Minibinder substitutions against an SRPBCC family protein

The target was an SRPBCC family protein from Microbacteriaceae.

Target sequence: MHTAERRIAVSPAVVVRVLSDARSLAAWNPALGPIRPADARVVVGRPYRTVIRGFLPAVVTFTRVDETAVEYRLEGAGAQETGRWLIDRTADGASVVTHAFEHAGALLVVFRRAFVLVADWRLERLDHEARALVA

Starting binder: NKKKEKKELKKIAKKLEKLFKKLDKNFHKKVRFDDDKFDRLYDKKVKGSDKRYKKILEILVIFEENDIDLDSFAWFFA

Predicted structure:
Amino acid sequence: MHTAERRIAVSPAVVVRVLSDARSLAAWNPALGPIRPADARVVVGRPYRTVIRGFLPAVVTFTRVDETAVEYRLEGAGAQETGRWLIDRTADGASVVTHAFEHAGALLVVFRRAFVLVADWRLERLDHEARALVA
Amino acid sequence: NKKKEKKELKKIAKKLEKLFKKLDKNFHKKVRFDDDKFDRLYDKKVKGSDKRYKKILEILVIFEENDIDLDSFAWFFA
């Protein structure tokens, strides 16, 4: 399991808006290609198709989307990820976001060491995208 | 010898990285505003995905066995 935590100077509502916008997921999470259907707010249980790096077709399914958590599963041939974003509101109205994910499938398990920093990279990109949304 | 073999594998890994970056960029451009093309290309990729993932896995195992730095491939699944 991989995990990281980051303070992001926007409200939980803004964080959820970025995490749940299928139109923009590829903009800040570069492993994902364009996503279809391109819903402005993802629907729990709906399959969202993408092609990882133009190579590996996959489906993302969200299992929870609210201001305290966004949870999902990604599935492709040889590659499965189950992940979550936990969102805590600070006293000043900002967010502390914890990202955690687990891998299955030979393609991802082989790269276990390469994923050590990925949670931090994703949080940094989320932070950048979220702040840009409210700027 | 092992130094020469590792150097050749690093060259192959860099070429593979460049190829995937180009494929990713081209796919993104092709489907940005064309849902029908997305559907056709996605379905085509699904049909071949079992064979493709197994082939790439064989290559990656060779890189791991030869201590090729896989951090350069972190972008692939990041």

All structures and outcomes here are a model's predictions, plausible but never measured.

The first variant combined D34→E, I56→T, F73→Q and A74→S. Loop residue D34 had grazed target R36, I56 in helix 2 had packed against target F55 and L107, and F73 and A74 in helix 3 against target F111 and A114. Predicted binding went down, so the starting binder remained the working design. Q73 reached target R53, W121 and R125, but T56 only brushed F55, and binder D24 lost its salt bridge to R53. The new polar contacts probably did not repay the lost hydrophobic packing.

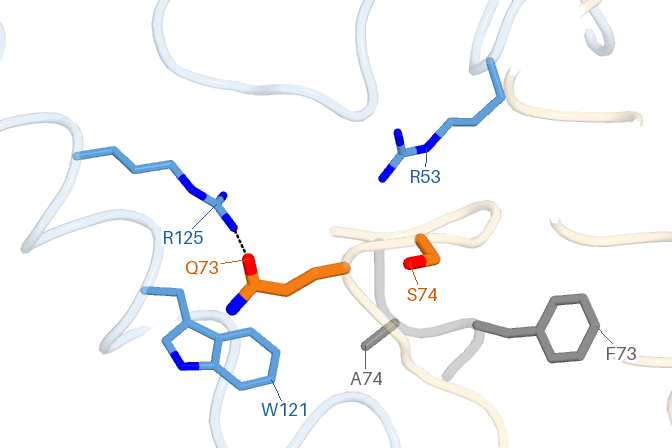
F73→Q and A74→S near target R53, W121 and R125, with the old binder overlaid on the new pose (old side chains gray, new orange, target blue). Only one of the repeated predictions is pictured each time, with dashes for its possible hydrogen bonds; some don't hold up in repeat predictions, and the text doesn't count them.

Next came F27→A, V46→F, F73→H and F76→L. F27 in helix 1 had rested on target P34, V51 and G54, V46 in helix 2 on P57, F73 on F111, and F76 on R53 and F55. Afterwards, predicted affinity was far lower, and the variant was dropped. No reliable binding position emerged, perhaps because three phenylalanines were lost together.

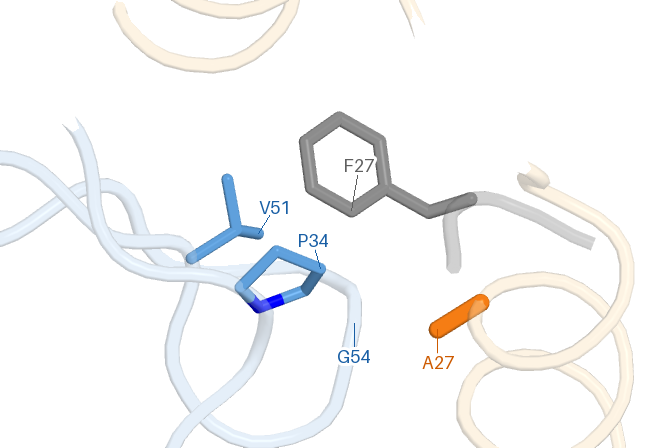
F27→A with target P34, V51 and G54.

Another variant joined V46→F with D39→Q, F76→Y and A78→E. D39 in helix 2 had formed a salt bridge with target R49, and terminal A78 had touched target V118 and R122. The modelled interface was much worse than the working design's, and the complex uncertain. Glutamine removed a charge pair, and phenylalanine may have crowded target P57.

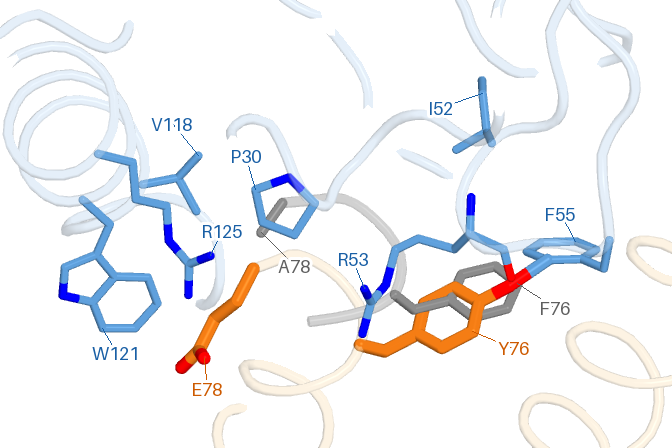
A78→E and F76→Y with target R53, F55, V118, W121 and R125.

F20→W, F38→M and F73→D replaced rings lying against the target: F20 on F55, F38 on P34, R36 and R49, and F73 on F111. Predicted binding fell sharply. The model could not place this binder confidently. An aspartate facing a hydrophobic patch was one plausible cost.

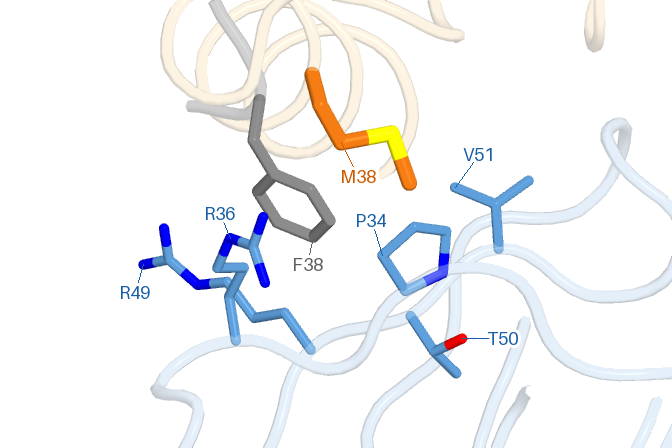
F38→M with target P34, R36 and R49.

D24→Q, F27→S, Y53→I and F77→R followed. D24 had paired with target R53 and hydrogen-bonded to the G54 backbone, which F27 also touched. Y53 had covered target A77, G78 and L107, and F77 target L108, F111 and F115. Expected affinity was much lower, with no trustworthy arrangement. Losing a salt bridge while putting arginine among hydrophobic residues likely contributed.

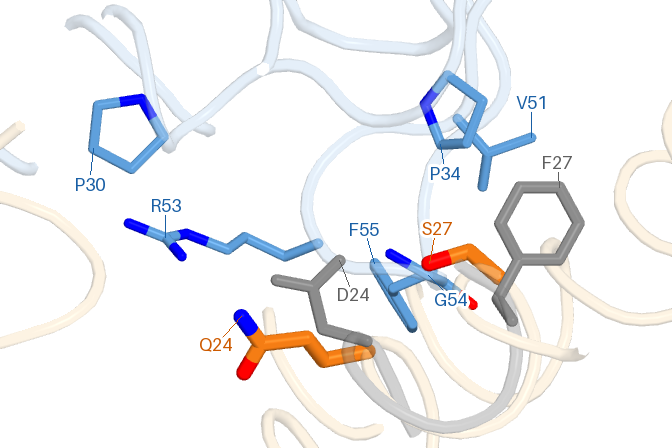
F27→S and D24→Q near target P34, V51, R53 and G54, overlaid on the earlier pose.

Y53→E, W75→S and A78→H altered the binder residues facing target L107, R53 and V118, respectively. The predicted interface was far poorer than the working design's. Its geometry was unresolved, though glutamate seemed ill suited to the nonpolar surface that tyrosine had covered.

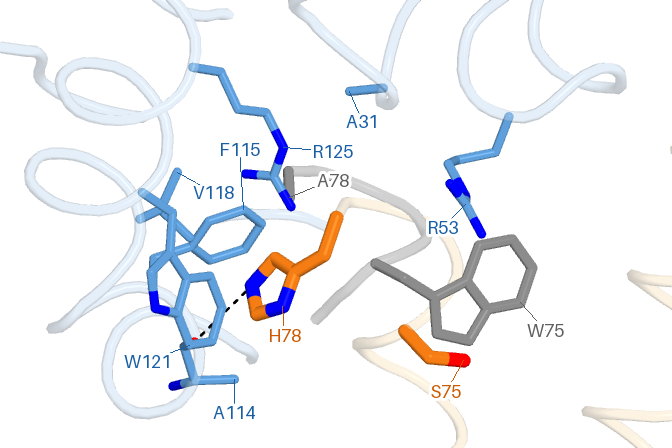
A78→H and W75→S with target R53, V118, W121 and R125.

Y42→R, L60→M and F76→M were tried together. Y42 in helix 2 had packed against target R49, T50 and P57 and hydrogen-bonded to the A58 backbone. L60 had met target F111, and F76 target R53 and F55. Computed binding dropped steeply, and placement was unreliable. The new arginine may have been repelled by target R49.

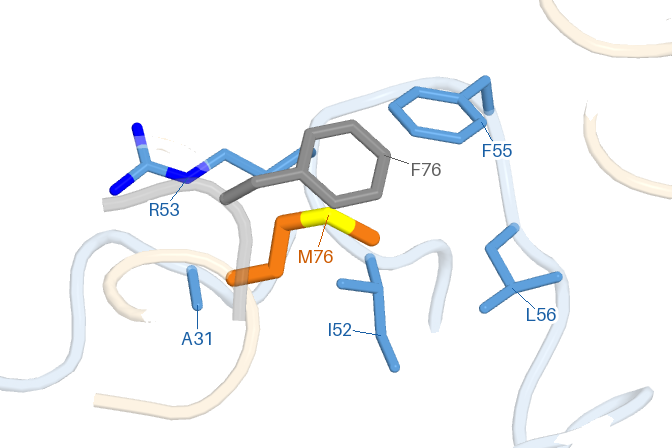
F76→M with target I52, R53 and F55.

The next variant carried R32→I, D39→Y and A78→H. R32 had only skimmed target R36, while D39 paired with target R49 and A78 touched V118. Predicted affinity was far lower, without a dependable complex. As with Q39, losing the acid opposite R49 was a possible cause, but both variants also enlarged A78.

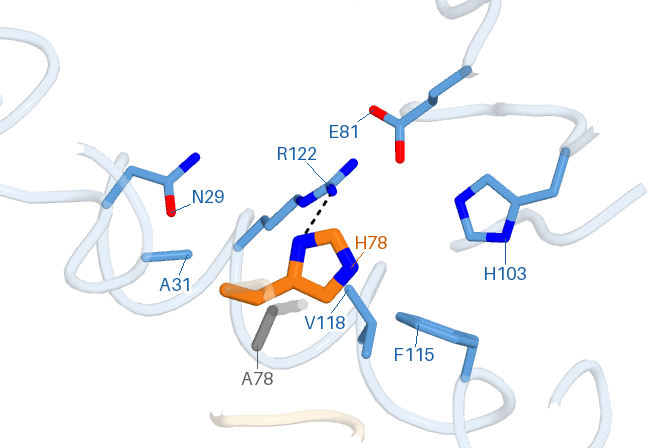
A78→H with target F115, V118 and R122.

D34→T, Y53→H, L70→Q and A74→I changed residues facing target R36, L107, F111 and A114, respectively. The modelled interface was worse, and the working design stood. H53 and I74 kept their predecessors' partners, but Q70 made no lasting contact and binder I56 lost target L107. Thinner hydrophobic packing was the likely reason.

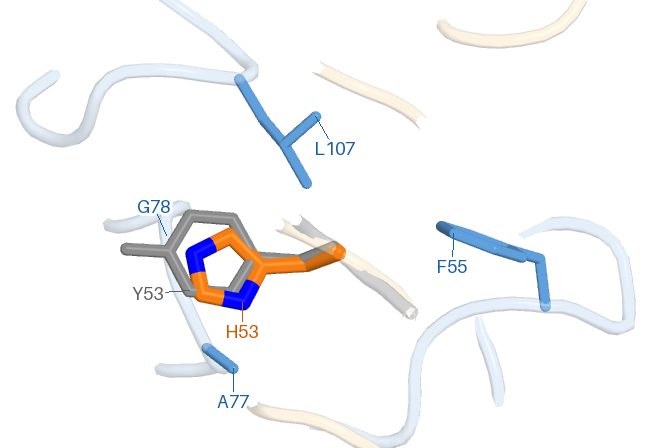
Y53→H with target A77, G78 and L107.

R52→Y, L60→S and W75→S replaced side chains resting on target F55, F111 and R53, respectively. Predicted binding went down heavily. No convincing complex formed in the model, possibly because serine was too small and polar to cover F111.

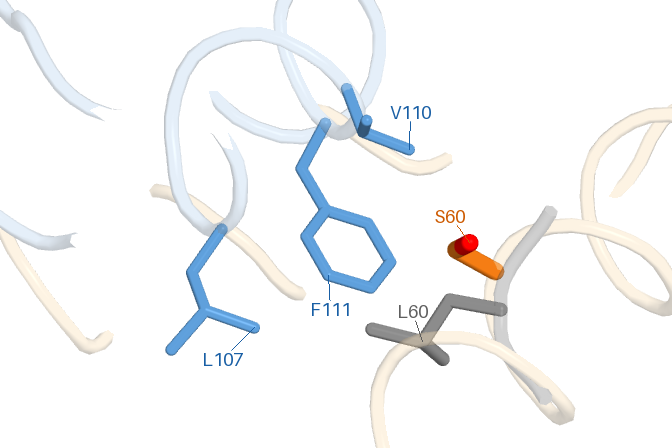
L60→S near target L107, V110 and F111, overlaid on the earlier pose.

Y42→E, S49→M and R52→A all lay in helix 2, where Y42 and S49 had flanked target P57 and R52 had leaned on F55. Expected affinity was much lower, and the binding position unclear. Both charges had now fared badly at binder position 42, suggesting that the ring mattered, although neither was tried alone.

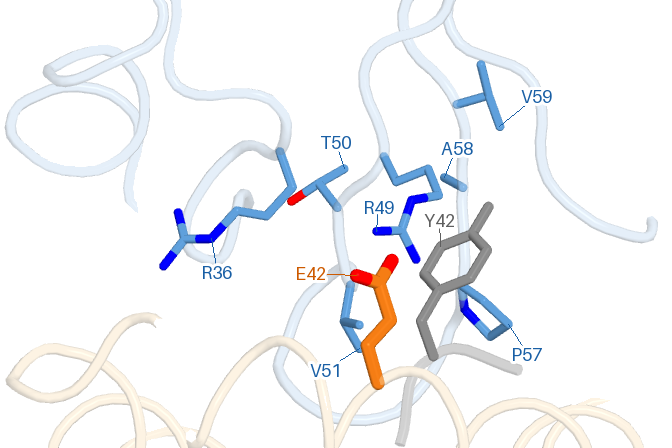
Y42→E with target R49, T50, P57 and A58.

R52→K, Y53→R and L60→Y again changed helix 2 contacts, with target F55, L107 and F111 in that order. The predicted interface was far worse, so the starting binder was still the working design. Placement was doubtful. Arginine, like glutamate before it, probably matched the surface around L107 poorly.

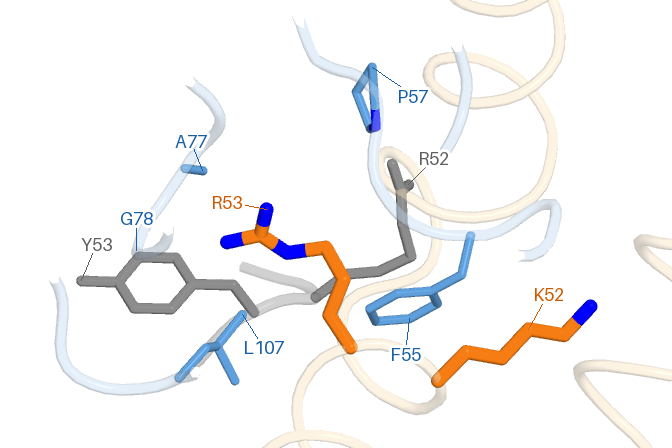
Y53→R and R52→K near target F55, A77, G78 and L107, overlaid on the earlier pose.

E17→F and F20→L in helix 1 came with F33→E in the following loop. Only F20 had made a steady contact, with target F55. Predicted binding went up, and this variant became the working design. F17 now packed against target F111, L20 kept F55, and E33 brushed R36. Binder F73 and W75 lost their contacts, while L70 gained target V110. Adding a ring beside hydrophobic F111 plausibly helped, though the substitutions were not separated.

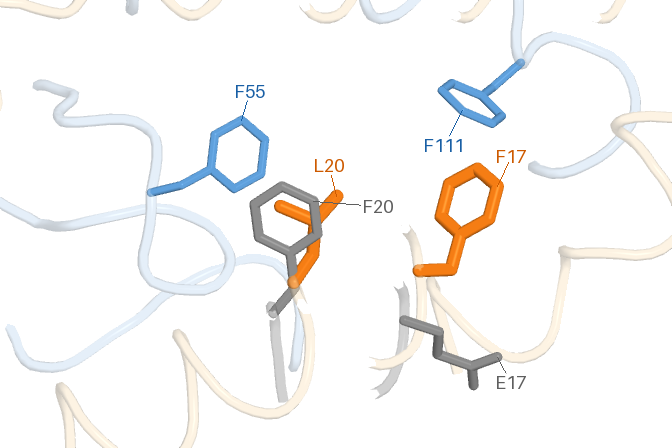
F20→L and E17→F with target F55 and F111.

L41→F, V46→S and A74→I were made on that background. L41 had lacked a steady partner, V46 had packed against target P57, and A74 against A114. Predicted affinity was far lower, and the variant was discarded. F41 reached target V51 and G54, and I74 spread over A114, F115, V118 and W121. However, S46 barely met P57, binder F17 lost target F111, and Y42 lost its hydrogen bond. The added bulk may have displaced more useful contacts.

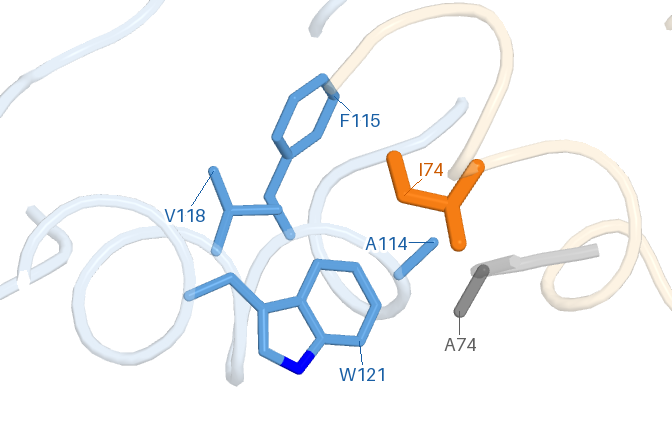
A74→I with target A114, F115, V118 and W121.

F17→Y, D50→W, L60→F and E64→I came next. F17 and L60 had both packed against target F111, while D50 and E64 grazed target A77 and V110. The modelled interface was worse than the working design's, which was retained. The binder shifted, with I64 meeting target V110, F111, R113 and A114. Y17 and W50 had no steady partners, and F60 only skimmed F111. One new hydrophobic contact apparently could not replace two established ones.

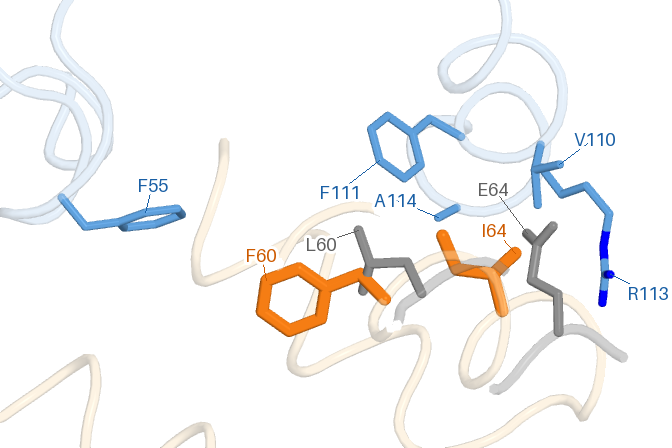
E64→I and L60→F near target V110, F111, R113 and A114, with the old binder overlaid on the new pose.

D24→E, F27→Y, R52→V and F76→Y formed another variant. D24 and F76 had engaged target R53, F27 had covered P34, V51 and G54, and R52 had packed and hydrogen-bonded against F55. Predicted binding rose, making this the working design. E24 kept the salt bridge, Y27 held V51 and G54, and Y76 preserved the R53 contacts, while V52 hardly touched F55. Binder R32 gained a backbone hydrogen bond to target R36. The contacts did not clearly explain the gain, but Y76 was evidently compatible with a good prediction, despite its earlier appearance alongside D39→Q.

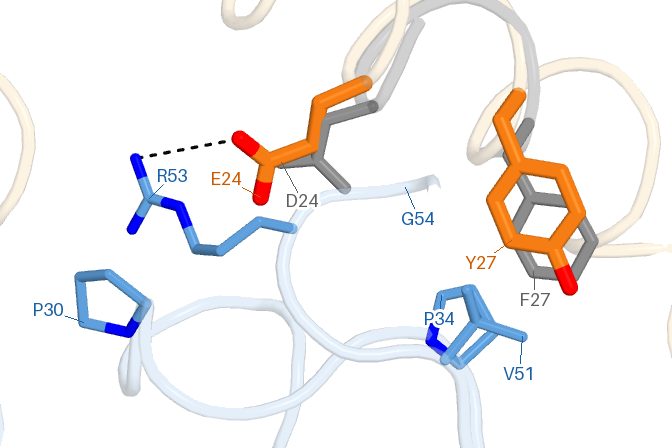
D24→E and F27→Y with target P34, V51, R53 and G54.

This was the best design overall, with a confidently modelled interface and predicted binding far better than at the start. It carried E17→F, F20→L, D24→E, F27→Y, F33→E, R52→V and F76→Y.

Final binder: NKKKEKKELKKIAKKLFKLLKKLEKNYHKKVREDDDKFDRLYDKKVKGSDKVYKKILEILVIFEENDIDLDSFAWYFA

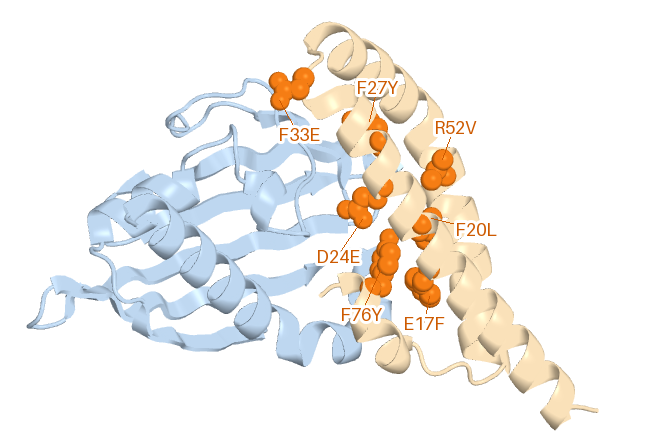
The final complex, target pale blue and binder pale orange, with changed side chains as orange spheres.

The predictions favored hydrophobic cover for the target's helical patch: binder F17, L60, L70 and F77 around F111, and Y53 and I56 against L107. They also favored acids opposite the target's arginines, with binder E24 meeting R53, D35 meeting R36, D39 meeting R49 and D71 meeting R113. Aromatic rings at binder positions 27, 38, 42 and 76 suited the neighboring strands and loops, with a compact valine at 46 against target P57.

The predictions disfavored removing those rings, neutralizing binder positions 24 or 39, putting polar side chains against the hydrophobic patch, and enlarging A74 or A78. Extra contacts alone did not ensure better predicted binding. Because substitutions always came in groups, each preference remained an inference.